# A nanobody against a Bacteroidota thioredoxin family protein

The starting design was a 124-residue nanobody set against a helix of its target, a thioredoxin family protein from Bacteroidota. Every structure and binding outcome here was computed, and none was measured.

Target: MVSAKKVIAVRGMTYTEYRQVLDELFAHHKTTGDNHSEAMLHYTKMNIARMRRLDKTIKMLPETEEAIKAVDRPLRWITLTEGWCGDAAQIIPILEKMAALNPEISHELILRDEHPDIMDQFLTNGARAIPLTIILDAETDQVLGHWGPRPAVAQHLVMAAKAEASAATVAEDRKAIMDVAKFEAQKWYTKDKGRAVQEEFVAVLQAALTHKVSY

Starting nanobody: QVQLVESGGGLVQAGDSLTLSCAASGRTSSLFSMGWFRQHPGKEREFVASIYSFGSTTYYADSVKGRFTISRDDVKNMVYLQMNSLKPEDTAVYYCAARDYPGDPYDPSSYDYWGQGTQVTVSS

Modelled complex:
Amino acid sequence: MVSAKKVIAVRGMTYTEYRQVLDELFAHHKTTGDNHSEAMLHYTKMNIARMRRLDKTIKMLPETEEAIKAVDRPLRWITLTEGWCGDAAQIIPILEKMAALNPEISHELILRDEHPDIMDQFLTNGARAIPLTIILDAETDQVLGHWGPRPAVAQHLVMAAKAEASAATVAEDRKAIMDVAKFEAQKWYTKDKGRAVQEEFVAVLQAALTHKVSY
Amino acid sequence: QVQLVESGGGLVQAGDSLTLSCAASGRTSSLFSMGWFRQHPGKEREFVASIYSFGSTTYYADSVKGRFTISRDDVKNMVYLQMNSLKPEDTAVYYCAARDYPGDPYDPSSYDYWGQGTQVTVSS
């Protein structure tokens, strides 16, 4: 197999920097990206609260701790996000806590709308879906794998809603259908307590570390 | 410590454009944000623009929105202020400023490091 070397050399924010930037933007009636509408600010406010809660409450599964601590090479995880994205708010604090288990791993955040050249390399069914986490070799910046935008249960909820919305003829009905799915996904995240995020990301990480360029 | 050195000031006519540059040196990897302030004769320093150190999110004073653009070059540790459609009221000493910590991007007291300033004079 000929190596298709994708290299991502961008520098991102630490989680602390991302949270500080988002808090500061919101204090000045802004969010990330160019759209500062009341709807986007509302989502951003909810997401700040979600991330604050997760920072305090999320627990690592024993299997997660074992798998992450076993990583014996330097890795960079880069997550594409925006402050208004509800799935990102539920996922990022979990990934951050996972990365913090191993000093060989760094986790950085970049904004989707500032990096279309990176986002467009990792489309989901042709869409710029976030969050999206890229696993990189820290020494070469070579892409080893990626995961996102959502754990399977949440992704199914959203995809089922998109199918239903595509059959609706009125834009207001399509929006209502998607809004319900977003609320249901958020309820599911709270109920799941971060288990699916941890299990799925560990599986992707382990596959990325064992899947090498052909000899 | 961080040292900031401005350049690019000068005398121009109304309607002209000018680019200010700010070279940052020292422990620049710890910077949270960099920006520009200006001081009119006999007045306090006022905010012009700022940019976060790890993205392209920016703030602008209302008086310069649409005319000025702040940008940065991470490789060179440079921050730029592109000033278009200059007006006589833009005449001031322009200061580059940087801060290590979150705060209020509009407030000079949030900024830890300051350059010496560069004069911009816009004649009518």

Numbering runs sequentially along each chain, without an antibody scheme. All three binding loops met the helix: CDR1 at target Gln20 and Val21, CDR2 around Val21 and Leu25, and CDR3 from Gln20 to His28. Binder Arg99 formed a salt bridge with target Glu24. Each variant was compared with the template, the best design so far.

## G55T

Gly55 in CDR2 only grazed target Glu114. With G55T adopted, the nanobody was predicted to bind more tightly, and this became the template. Threonine rested against target Met13 and Leu111, probably covering nonpolar surface that glycine could not reach.

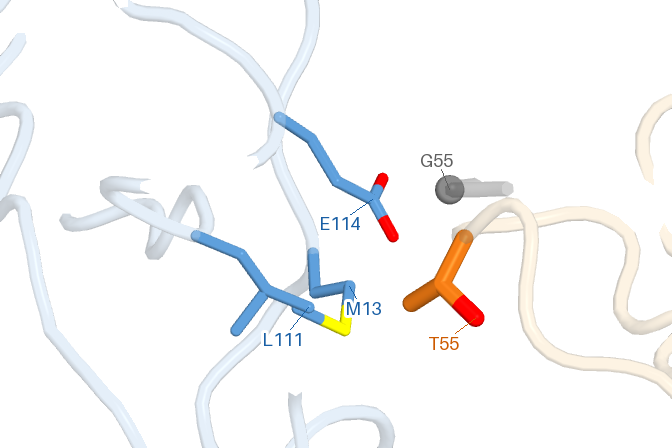
G55T beside target Met13, Leu111 and Glu114, with the old residue gray, the new orange and the target blue. Here and below, any dashes link polar atoms that lie close in one sampled model; the description keeps to bonds found in a majority of the models.

## S56T

Binder Ser56 made backbone and side-chain hydrogen bonds to target Glu114. Assessed for binding, S56T was predicted to roughly match the template, which stayed. Threonine kept both bonds and added packing against Glu114, to no clear benefit.

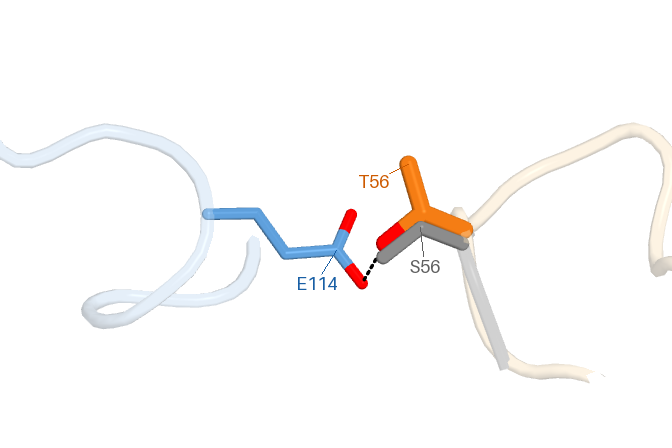
S56T beside target Glu114.

## Y52F and T57I

Binder Tyr52 lay against target Val21, Glu24 and Leu25, hydrogen bonding to Glu24, while binder Thr57 touched Leu25. The pair seemed to help predicted binding and was carried forward.

Phe52 kept the packing without the hydrogen bond, and binder Tyr59 now bonded to Glu24. Ile57 reached target Leu25, Thr32 and Leu111. Greasier side chains plausibly suited this largely nonpolar patch, though neither change was tested alone.

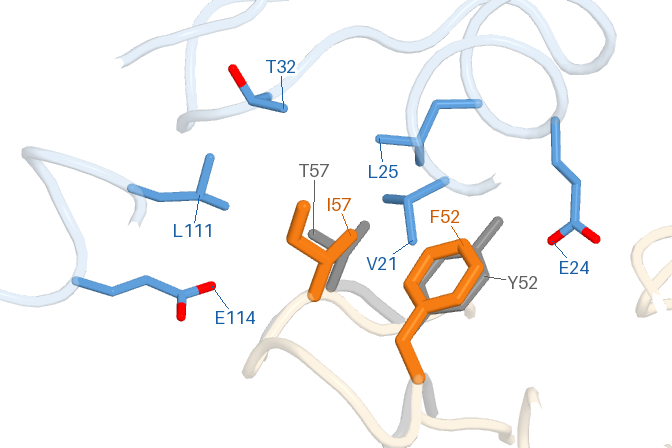
Y52F and T57I with target Val21, Glu24, Leu25, Thr32, Leu111 and Glu114.

## S56M, P102R and G103L

The backbones of binder Ser56 and Gly103 bonded to target Glu114 and Glu24, respectively, and binder Pro102 touched target Gln20. In two words, the prediction was much worse. No reliable binding position emerged. Larger CDR3 side chains may have crowded the helix.

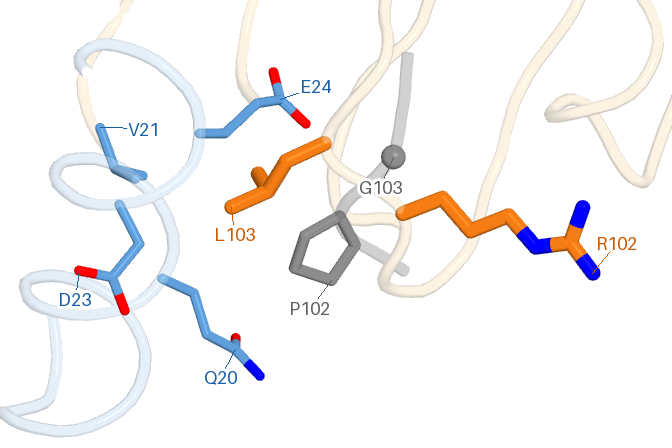
P102R and G103L, overlaid on the template's pose, with target Gln20, Val21, Asp23 and Glu24.

## L31I

Leu31 in CDR1 had no consistent contact with the target. Applied to the template, L31I was predicted to be neutral for binding and was not kept. Isoleucine made no lasting contact either, which probably explains the indifference.

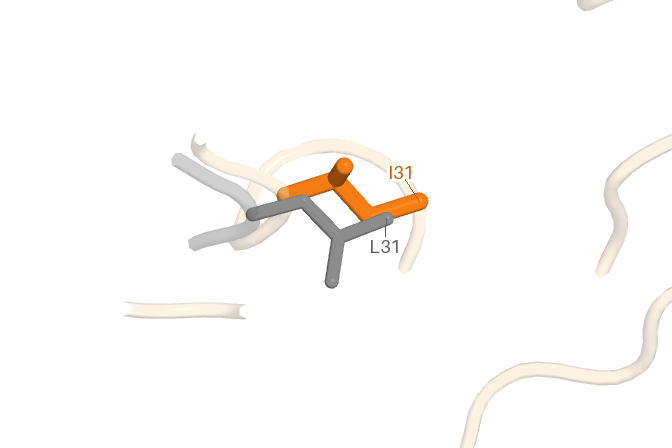
L31I, with no target residue near enough to draw.

## G103Q and P105H

In CDR3, Gly103 bonded to target Glu24 and Pro105 leaned on target His28. With both changes in place, the nanobody was predicted to bind far more loosely. It could not be placed with confidence, perhaps because the loop's shape depended on glycine's flexibility or proline's rigidity.

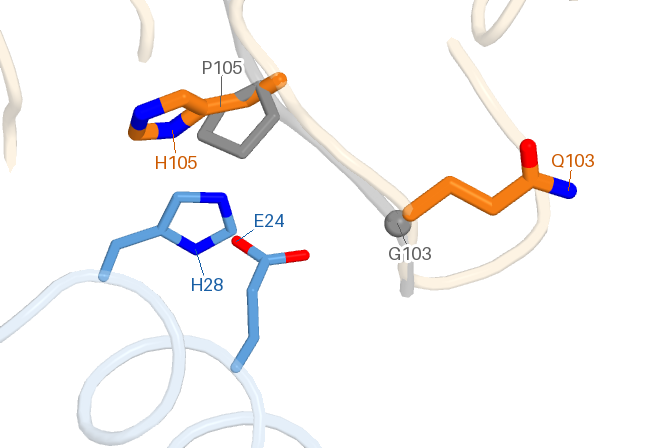
G103Q and P105H, overlaid on the template's pose, with target Glu24 and His28.

## F52R, I57S and D104Y

Binder Phe52 and Ile57 covered the patch around target Leu25, while binder Asp104 brushed target His28. When binding was assessed, the variant was predicted to hold far less strongly than the template. Its placement was uncertain. Putting a charge and a small polar group on a greasy patch was a plausible cause.

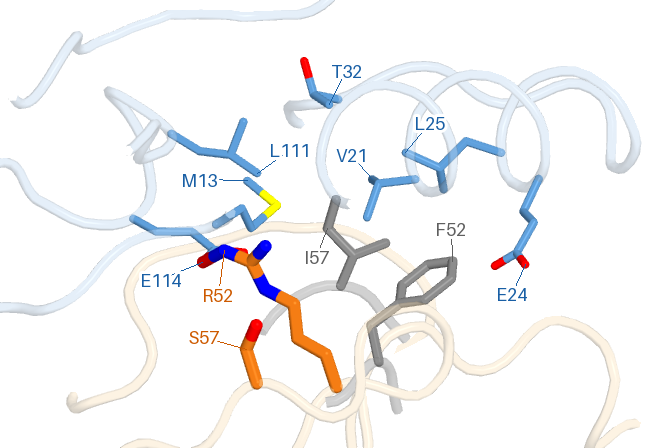
F52R and I57S with target residues including Val21, Glu24, Leu25 and Leu111.

## T55G and P102V

Binder Thr55 rested on target Met13 and Leu111, and binder Pro102 on target Gln20. In brief, these changes seemed to hurt predicted binding badly.

Gly55 merely skimmed target Glu114, Val102 touched target Glu24 instead of Gln20, and binder Ile57 lost target Thr32. Undoing the earlier gain at position 55 probably contributed, but valine's share could not be separated.

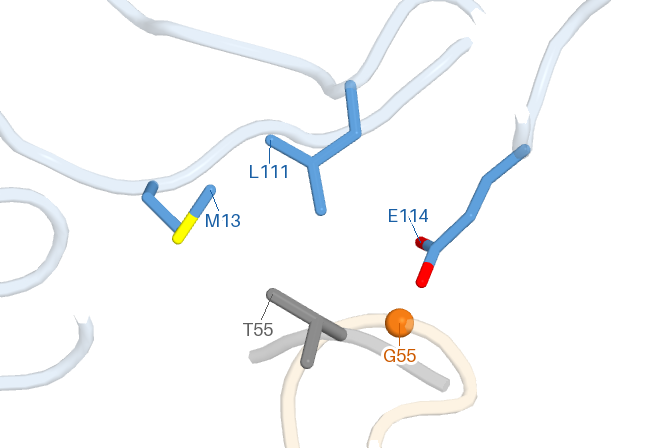
T55G with target Met13, Leu111 and Glu114.

## S56K and G103E

Binder Ser56 and Gly103 held target Glu114 and Glu24, respectively, through backbone hydrogen bonds. Summed up, predicted binding was far worse. The model offered no trustworthy arrangement. A glutamate beside Glu24 might have been repelled, although the lysine could also have mattered.

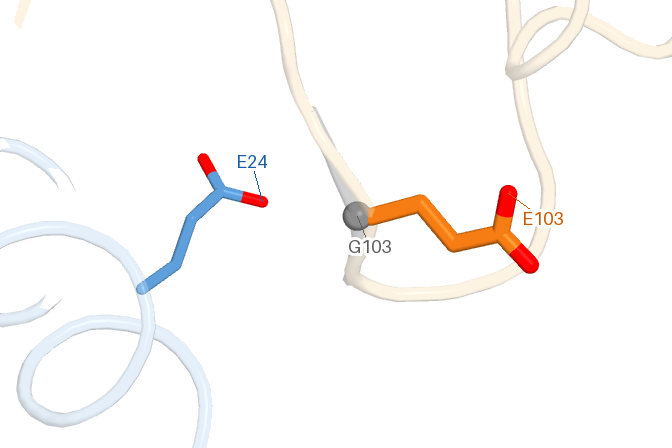
G103E, overlaid on the template's pose, with target Glu24.

## F52R

The ring of binder Phe52 spanned target Val21, Glu24 and Leu25. Applied alone to the template, F52R strongly disfavored predicted binding. No dependable complex emerged. Arginine could in principle pair with Glu24, but nonpolar coverage apparently mattered more.

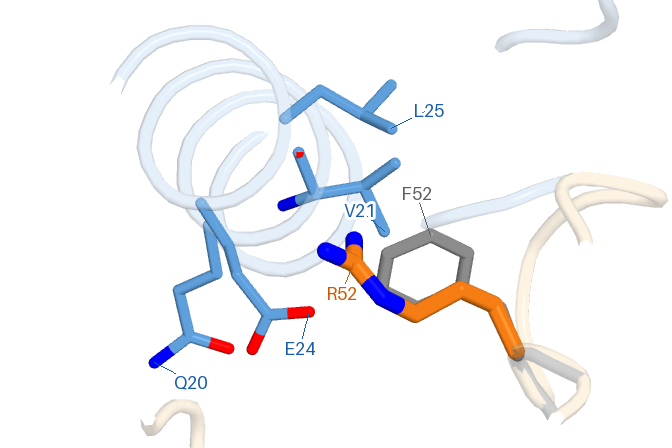
F52R, overlaid on the template's pose, with target Gln20, Val21, Glu24 and Leu25.

## T55N and Y59H

Binder Thr55 contacted target Met13 and Leu111, while binder Tyr59 bonded to target Glu24 and lay against Leu25 and Lys30. Once both were replaced, the nanobody was expected to bind much more loosely. Its position was unresolved. Asparagine lacks threonine's methyl group and histidine lacks tyrosine's reach, so either could have weakened the fit.

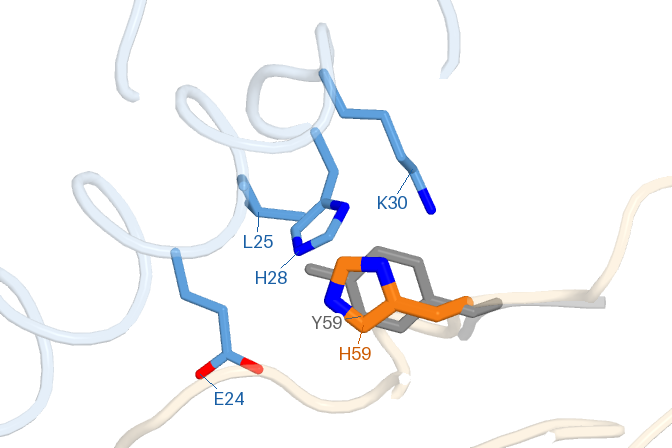
Y59H with target Glu24, Leu25, His28 and Lys30.

## F54I and P102K

Binder Phe54 sat against target Met13 and Glu17, and binder Pro102 against target Gln20. Judged on computed binding, this variant fell far below the template. Without a credible placement, the cause stayed open, though losing either ring might have been costly.

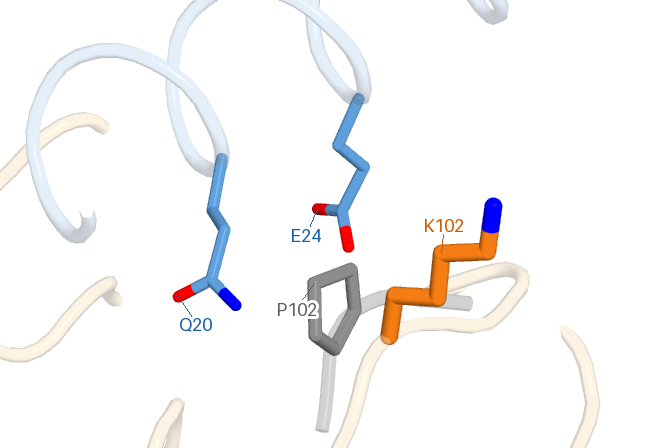
P102K, overlaid on the template's pose, with target Gln20 and Glu24.

## F52L, Y101G and S109E

Binder Phe52 covered target Val21, Glu24 and Leu25, whereas CDR3's Tyr101 and Ser109 had no stable target contacts. At a glance, the trio seemed to hurt predicted binding.

Leu52 retained only Val21, and binder Ile57 lost target Thr32. Leucine probably filled the site less well, though the other changes could have acted indirectly.

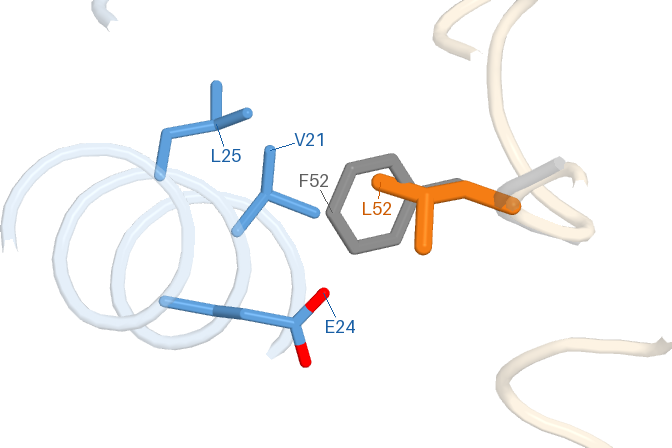
F52L with target Val21, Glu24 and Leu25.

## F54R

Binder Phe54 touched target Met13 and Glu17. The short verdict on F54R was much worse predicted binding. The nanobody had no convincing placement, suggesting that a possible salt bridge to Glu17 could not replace the aromatic packing.

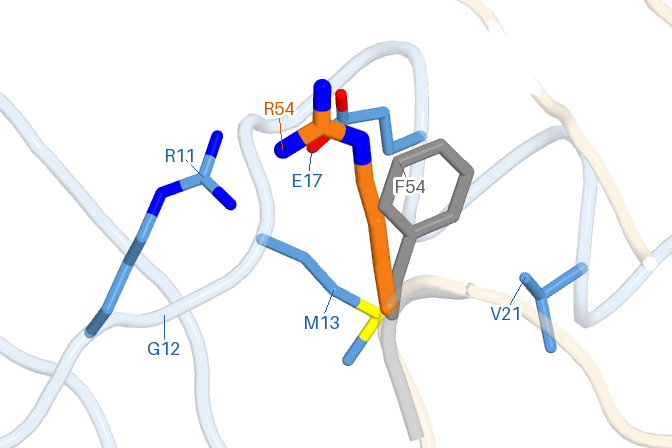
F54R, overlaid on the template's pose, with target Arg11, Gly12, Met13, Glu17 and Val21.

## S56T, Y101K and S109K

The template still carried only G55T, Y52F and T57I. Its Ser56 bonded to target Glu114 through the backbone alone, and its Tyr101 and Ser109 lacked persistent target contacts. Applied together, the three changes favored predicted binding and were kept.

Thr56 added a side-chain hydrogen bond and packing with Glu114, while neither lysine settled against the target. Since S56T had been neutral on an earlier template, longer-range attraction between the lysines and acidic target residues may have contributed, but no change could be credited individually.

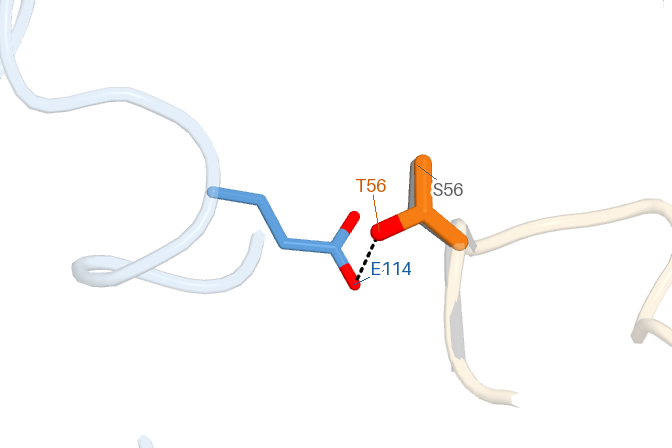
S56T with target Glu114.

## The final design and what the target wants

The best design combined Y52F, G55T, S56T, T57I, Y101K and S109K. It had a confidently modelled interface and was predicted to bind far better than the start.

Final nanobody: QVQLVESGGGLVQAGDSLTLSCAASGRTSSLFSMGWFRQHPGKEREFVASIFSFTTITYYADSVKGRFTISRDDVKNMVYLQMNSLKPEDTAVYYCAARDKPGDPYDPKSYDYWGQGTQVTVSS

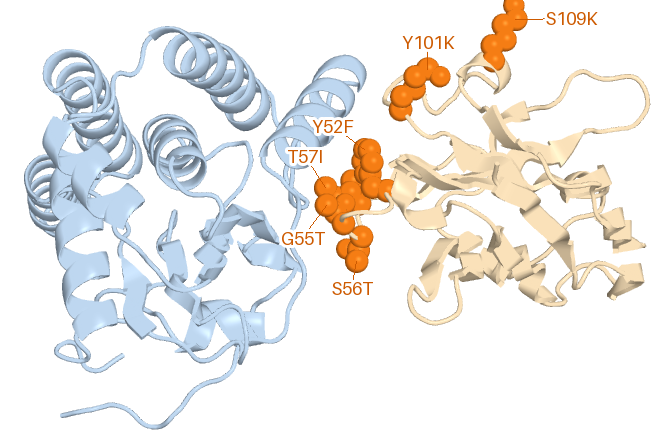
The final complex, with the target pale blue, the binder pale orange and changed side chains as orange spheres.

The predictions favor a largely nonpolar CDR2 face over target Met13, Val21, Leu25 and Leu111: phenylalanines at binder positions 52 and 54, threonine at 55 and isoleucine at 57. Around it, the favored design supplies polar partners, with Tyr59, Arg99 and the Gly103 backbone engaging target Glu24, and a small hydroxyl-bearing residue at 56 meeting target Glu114.

They also favor keeping binder Pro102, Gly103 and Pro105 against the helix, although these were only changed in combinations. They argue against arginine at binder position 52 or 54, even with a target glutamate nearby, and more tentatively against smaller side chains at 52, 55, 57 and 59.